# A nanobody against a ribonuclease P protein

The target was the protein component of ribonuclease P from Bacteroidota: MATFRKHEILRGKRSVSRLFENGKTVSRHPLKLVWVSCDGQGHLSPARVLISVPRKTFRKAHDRNLIKRRIREAYRQLKTSFYEELEKHTLCIDIGLIYTGKEIATYHEISQQIDKLLAMVVRHAEKGT

The starting binder was a 120-residue nanobody: EVQLVESGGGLVQAGGSLRLSCAASGFTVRTNDTTWYRQAPGKEREWVAAIYSDGDKDYADSVKGRFTISRDNSKNTVYLQMNSLKPEDTAVYYCNVKILKGIDDFDDYWGQGTQVTVSS

Here is the predicted structure of the unmutated complex.
Amino acid sequence: MATFRKHEILRGKRSVSRLFENGKTVSRHPLKLVWVSCDGQGHLSPARVLISVPRKTFRKAHDRNLIKRRIREAYRQLKTSFYEELEKHTLCIDIGLIYTGKEIATYHEISQQIDKLLAMVVRHAEKGT
Amino acid sequence: EVQLVESGGGLVQAGGSLRLSCAASGFTVRTNDTTWYRQAPGKEREWVAAIYSDGDKDYADSVKGRFTISRDNSKNTVYLQMNSLKPEDTAVYYCNVKILKGIDDFDDYWGQGTQVTVSS
């Protein structure tokens, strides 16, 4: 089973600001993905991820945590294949997975859309290199 | 100011066709995803189709093969071509865009909707 380490998590005010100020977006309901290229220096993985569930949409922490767990678990299962594709093309990216749905989607729905979003990002990033 | 204006709805016989338009202002359809939803009386709003920034498209299973989403970047407009219409396609059709404002925030823009009525 895939792990999810600290070096795979995007954090820090500067890196997060860069993502949202300069990033490109793709979306598949109920998720939006924002992404930006990075230089890869000192990075232990070809991608770093931020997961966000807006408080504006879900006031209860329990609901936000449930959605975050589903997104995190889906990413954890899909990231090995994603990393292989990024490394194949010598790509380094930072990504944000933002939940934009009004209802709590099932794990299956979330997993399907993340799979499609990651494939879209590889294709877009490959063309922009 | 972001605005979305749907048009092209109307009354049509089953088996007929309609083309809906979503004219956008205040943002660029080429660099943003645009989504069509529909809402039938007494039902929840249903996702129908999306066109993505790279030109890829996706459709609900109930409309695959009958509906085609497209865009004209010069007119900043997204279209939904609806063929082989059925009475169950009767709904108000909305276009939607979600524009990111930051890490934990987005603006959710909807058009006013356009009525599609399919008679048997």

The site spanned the target's strands, neighboring helices and loops. Basic residues, including R28, K32, K56 and K102, surrounded a hydrophobic patch formed by F20, V34, L50 and I98. The binder's CDR1 and CDR2 initially lay near target S27 and R28, while CDR3 reached across the patch.

Both chains are numbered sequentially, without an antibody numbering scheme, and every change refers to the binder. All structures, and all verdicts on binding, came from computation rather than measurement.

## Y52D/F106E

This mutant was predicted to bind far worse than the starting design. Binder Y52, in CDR2, had rested against target R28, and F106, in CDR3, against target P54 and T100. No reliable complex emerged. Trading aromatic surfaces for carboxylates may have cost packing, but the two effects could not be separated.

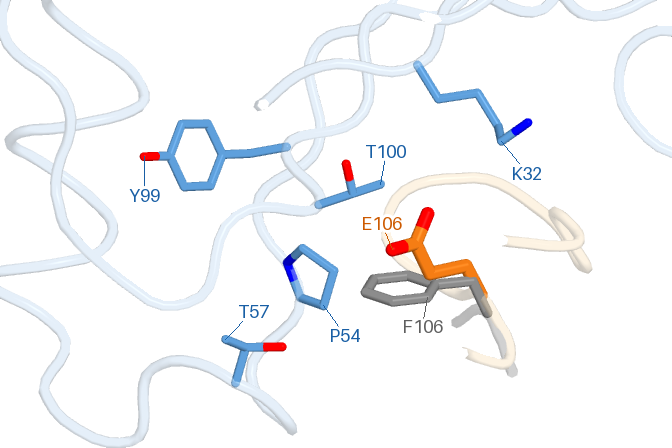
F106E overlaid on the earlier pose near target K32, P54 and T100, with the old side chain gray, the new orange and target residues blue. The close-ups each come from a single predicted structure, whose polar contacts are dashed; the text counts only contacts that most of the models share.

## Y52I/D108Y

Predicted binding was again greatly reduced. Isoleucine replaced the ring beside target R28, while tyrosine removed the CDR3 charge that had paired with target K102. Either loss could have mattered, and the mutant could not be placed with confidence.

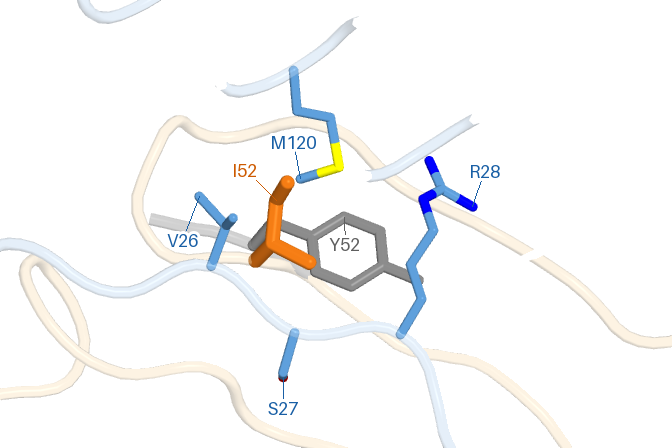
Y52I overlaid on the earlier pose, beside target V26, S27 and R28.

## D56F

D56F outperformed the starting design in silico and was carried forward. The CDR2 aspartate had made no lasting target contact, whereas phenylalanine lay against target R28, whose flat guanidinium group suits an aromatic partner.

Other contacts rearranged too. Binder W47 gained a hydrogen bond to target H29, binder Y52 gained one to that residue's backbone, and binder F106 reached target I98. Binder K98 and L100 lost contacts with target K32, so the gain may have reflected this wider adjustment.

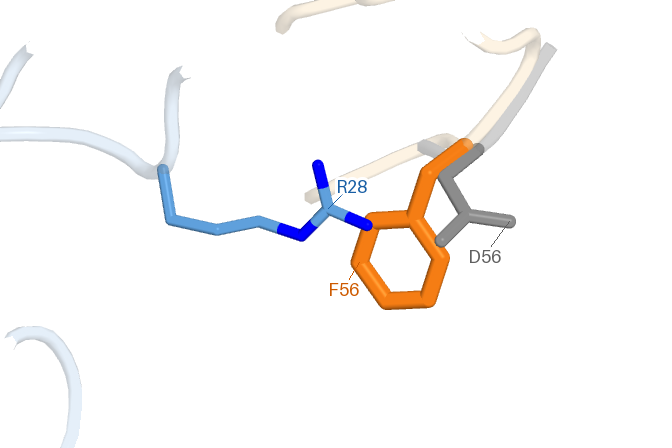
D56F beside target R28, with the old binder overlaid on the new pose.

## T34M

Predicted binding was essentially unchanged by T34M, which was not retained. Neither threonine nor methionine at this CDR1 position consistently touched the target, so the added hydrophobic surface apparently found no partner.

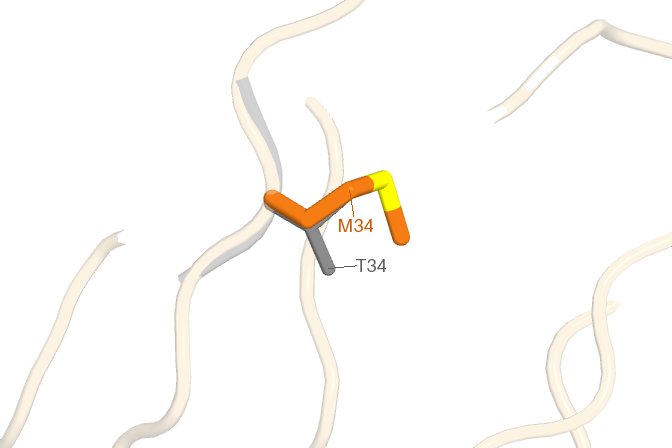
T34M, with no target residue close enough to be drawn.

## Y52F

The Y52F mutant was predicted to bind much more weakly than the best design so far. Tyrosine had lain against target S27 and R28 and hydrogen-bonded to the backbone of H29. Phenylalanine preserved the ring, yet yielded no dependable pose. Since only the hydroxyl was removed, that group probably helped anchor CDR2.

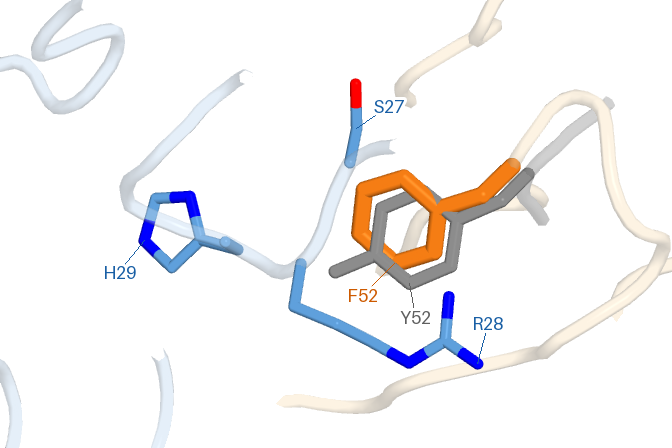
Y52F beside target S27, R28 and H29.

## D54E/D58N

These CDR2 changes were predicted to impair binding severely. In the best design so far, binder D54 formed a salt bridge with target R28, while D58 only grazed target H29 and Q113. Lengthening the first acid may have spoiled its geometry, but the second was neutralized simultaneously, and no trustworthy pose was available to distinguish them.

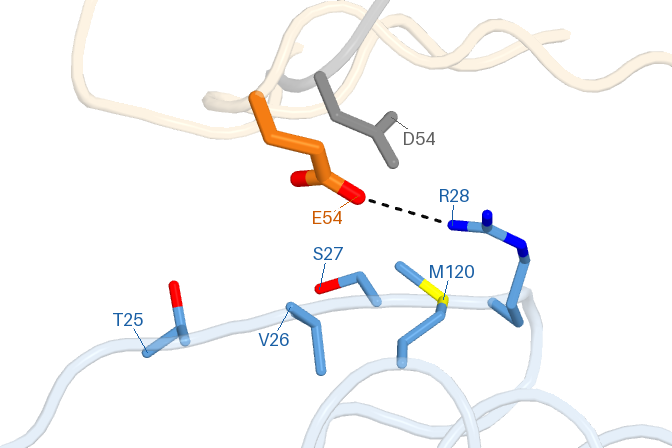
D54E near target V26, S27, R28 and M120.

## G102D

G102D performed about as well as the best design so far in silico and was not adopted. Glycine and aspartate at this CDR3 position both merely brushed target F20. Binder L100 regained contact with target K32, perhaps offsetting the loss of binder D104's hydrogen bond to target S52 and binder F106's contact with target T100.

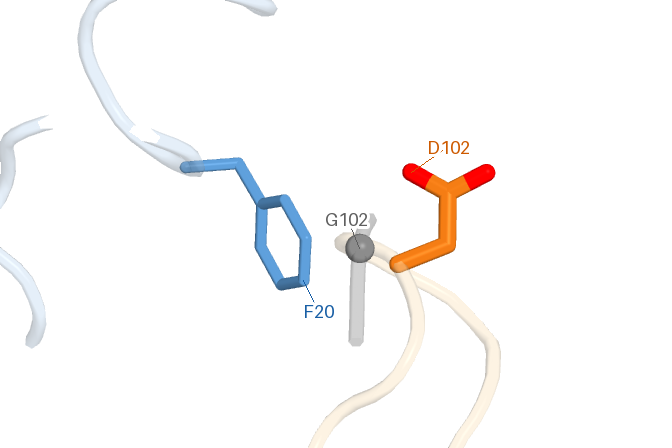
G102D beside target F20.

## Y52D

Tested alone, Y52D was predicted to bind worse. The nanobody moved, and aspartate lay against target V26 and hydrogen-bonded to H124, away from tyrosine's partners, S27 to H29. Binder D33 found target T25 and V26, but binder D54 and F56 both lost target R28. Tyrosine therefore seemed to hold its neighbors in register.

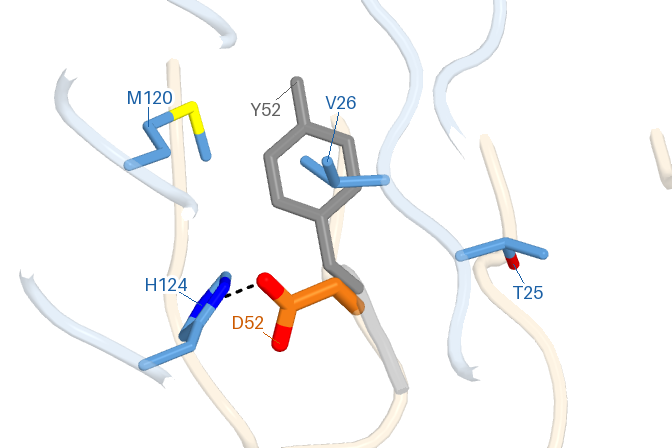
Y52D near target T25, V26 and H124, with the old binder overlaid on the new pose.

## F56N

Predicted binding improved with F56N, which became the best design so far. Asparagine still lay against target R28, so an aromatic ring was evidently dispensable here. Binder D58 gained a hydrogen bond to target Q113, while binder W47 lost its bond to target H29. A compact, neutral amide may have suited this polar area, although the contacts did not clearly explain the gain.

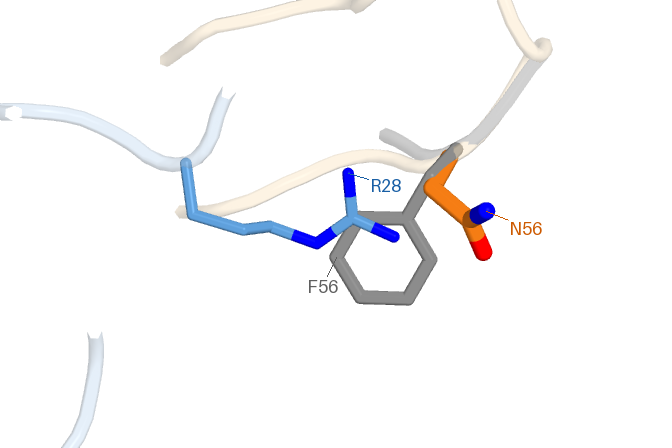
F56N beside target R28.

## D54R/D105T

This mutant underperformed by a wide margin in silico. Binder D54 had paired with target R28, and D105, in CDR3, with target K56. The changes removed both acids and introduced a positive charge beside an arginine. Poorer electrostatics was a plausible cause, but no convincing complex was obtained, and neither change could be singled out.

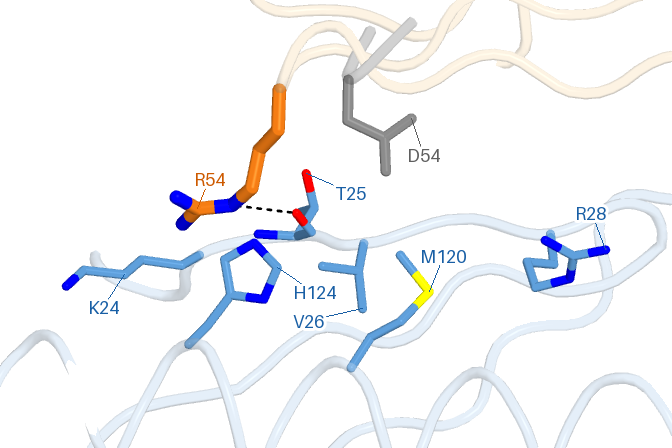
D54R near target K24, V26, R28 and H124.

## D105Y

With D105Y alone, predicted binding was reduced. Aspartate's salt bridge to target K56 gave way to a glancing tyrosine contact. The bulky ring apparently could not compensate for the missing charge pair.

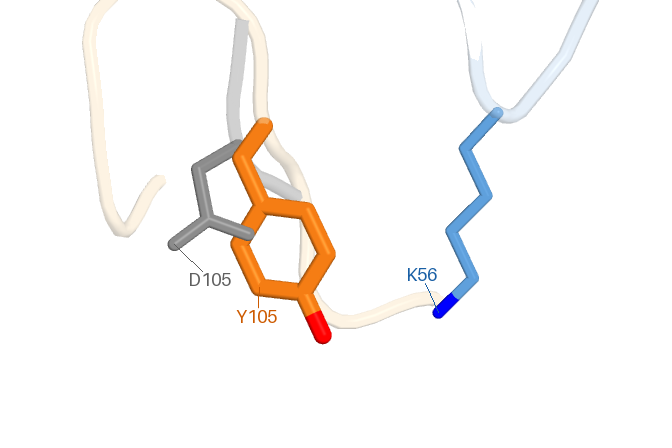
D105Y beside target K56.

## N56E

N56E was predicted to bind far worse, even though glutamate formed a salt bridge with target R28, which asparagine had simply rested against. The nanobody settled differently. Binder D107 paired with target K56 and binder K98 hydrogen-bonded to target K32, but binder W47 and Y52 lost contacts with target H29, and binder Y37 left target K102.

The new charge pair may have come at the expense of the overall fit. Both neutral residues tried at binder position 56 had fared better than the acids.

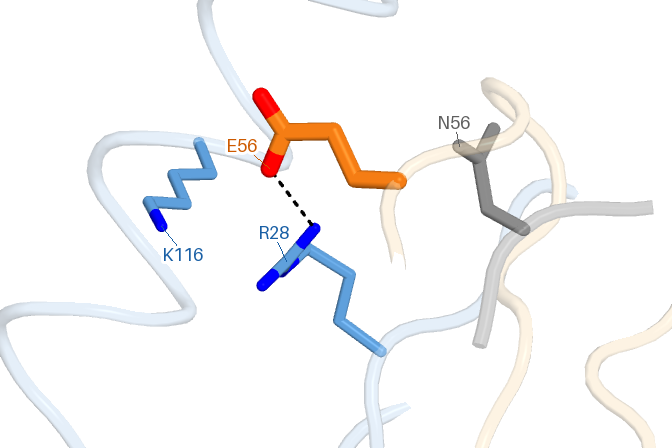
N56E near target R28 and K116.

## N56R/I103T

Together, these changes were predicted to impair binding greatly. Arginine put a like charge next to target R28. Threonine replaced a CDR3 isoleucine that had nestled against target F20, L50 and S52, with a backbone hydrogen bond to S52. Repulsion, lost hydrophobic contact or both might have been responsible, but the mutant had no credible pose.

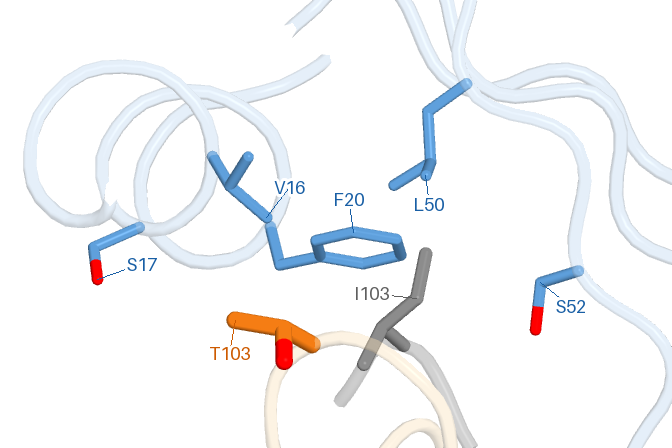
I103T among target V16, F20, L50 and S52.

## K98F/F106M

This CDR3 mutant was predicted to bind more tightly, and both changes were carried forward. Binder K98 had touched only target T100, whereas phenylalanine lay against target K32, I98 and T100. Binder M106 kept the old phenylalanine's contacts with target P54 and I98, but gave up T100 and a backbone hydrogen bond to target K56.

Binder D107 took over from D105 as the partner of target K56, and binder W47 gained a backbone hydrogen bond to target E103. Binder I103 and D104 lost their hydrogen bonds to target S52. Removing a positive charge near target K32 and redistributing hydrophobic bulk may have helped, although neither change was tested alone.

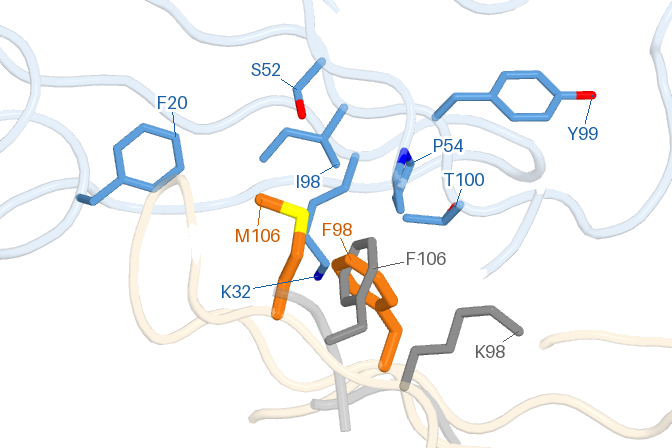
K98F/F106M near target K32, P54, I98 and T100.

## Y52M/F98L

Predicted binding fell sharply with this mutant. Binder M52 still lay against target S27 and R28 but lacked tyrosine's hydrogen bond to the H29 backbone. Binder L98 retained target T100 while losing K32 and I98. Binder D58 replaced D54 in pairing with target R28, and binder W47 lost its bond to target E103. The result fitted the earlier sensitivity of binder position 52, though thinner CDR3 packing could also have contributed.

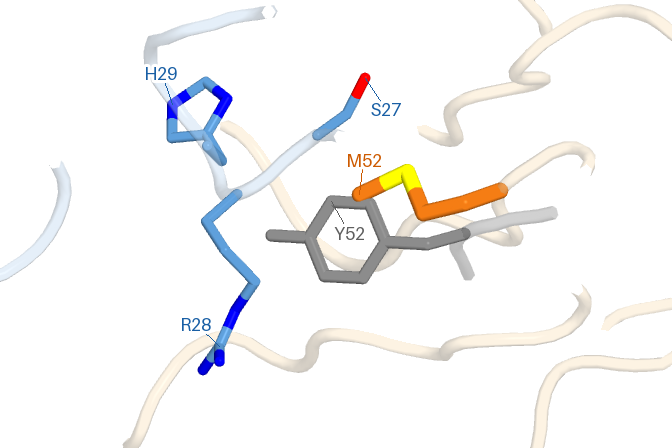
Y52M beside target S27, R28 and H29.

## The resulting design

The best design overall carried D56N/K98F/F106M relative to the start. It was predicted to bind far better than the starting nanobody, with a confidently modelled interface.

Its sequence was: EVQLVESGGGLVQAGGSLRLSCAASGFTVRTNDTTWYRQAPGKEREWVAAIYSDGNKDYADSVKGRFTISRDNSKNTVYLQMNSLKPEDTAVYYCNVFILKGIDDMDDYWGQGTQVTVSS

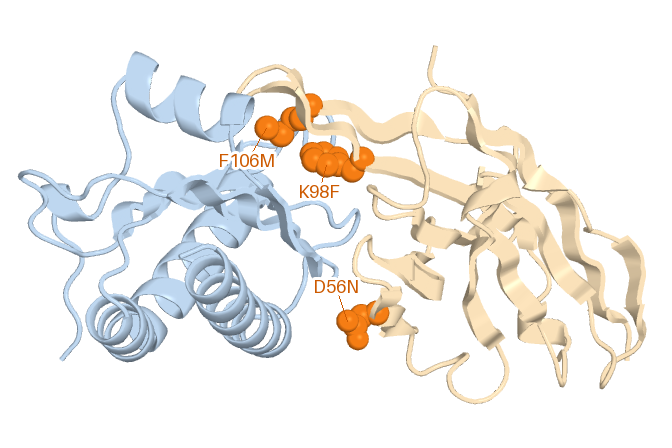
The final complex, with the target pale blue, the binder pale orange and side chains differing from the start as orange spheres.

## What the target asks of a binder

The predictions favored tyrosine at binder position 52, able both to lie along target S27 and R28 and to hydrogen-bond to the H29 backbone. Every mutant that replaced it underperformed in silico. Beside it, they favored a neutral residue at position 56, with asparagine the best of those tried.

In CDR3, the favored design spread binder F98, L100, I103 and M106 over the hydrophobic surface of target V16, F20, P54 and I98. Around that surface, binder D33, D54, D107 and D108 paired with target K32, R28, K56 and K102, respectively, while framework residues Y37, W47 and W110 added contacts. Most of these positions were never changed alone, so their individual contributions remained uncertain.

The predictions argued against removing the hydroxyl of binder Y52, exchanging an engaged acid for a ring as in D105Y, and, less conclusively, placing arginine near target R28. Nor did they reward extra negative charge for its own sake: despite the basic site, G102D brought no predicted gain and N56E a large predicted loss. They favored charge pairs that fitted alongside the existing packing and hydrogen bonds.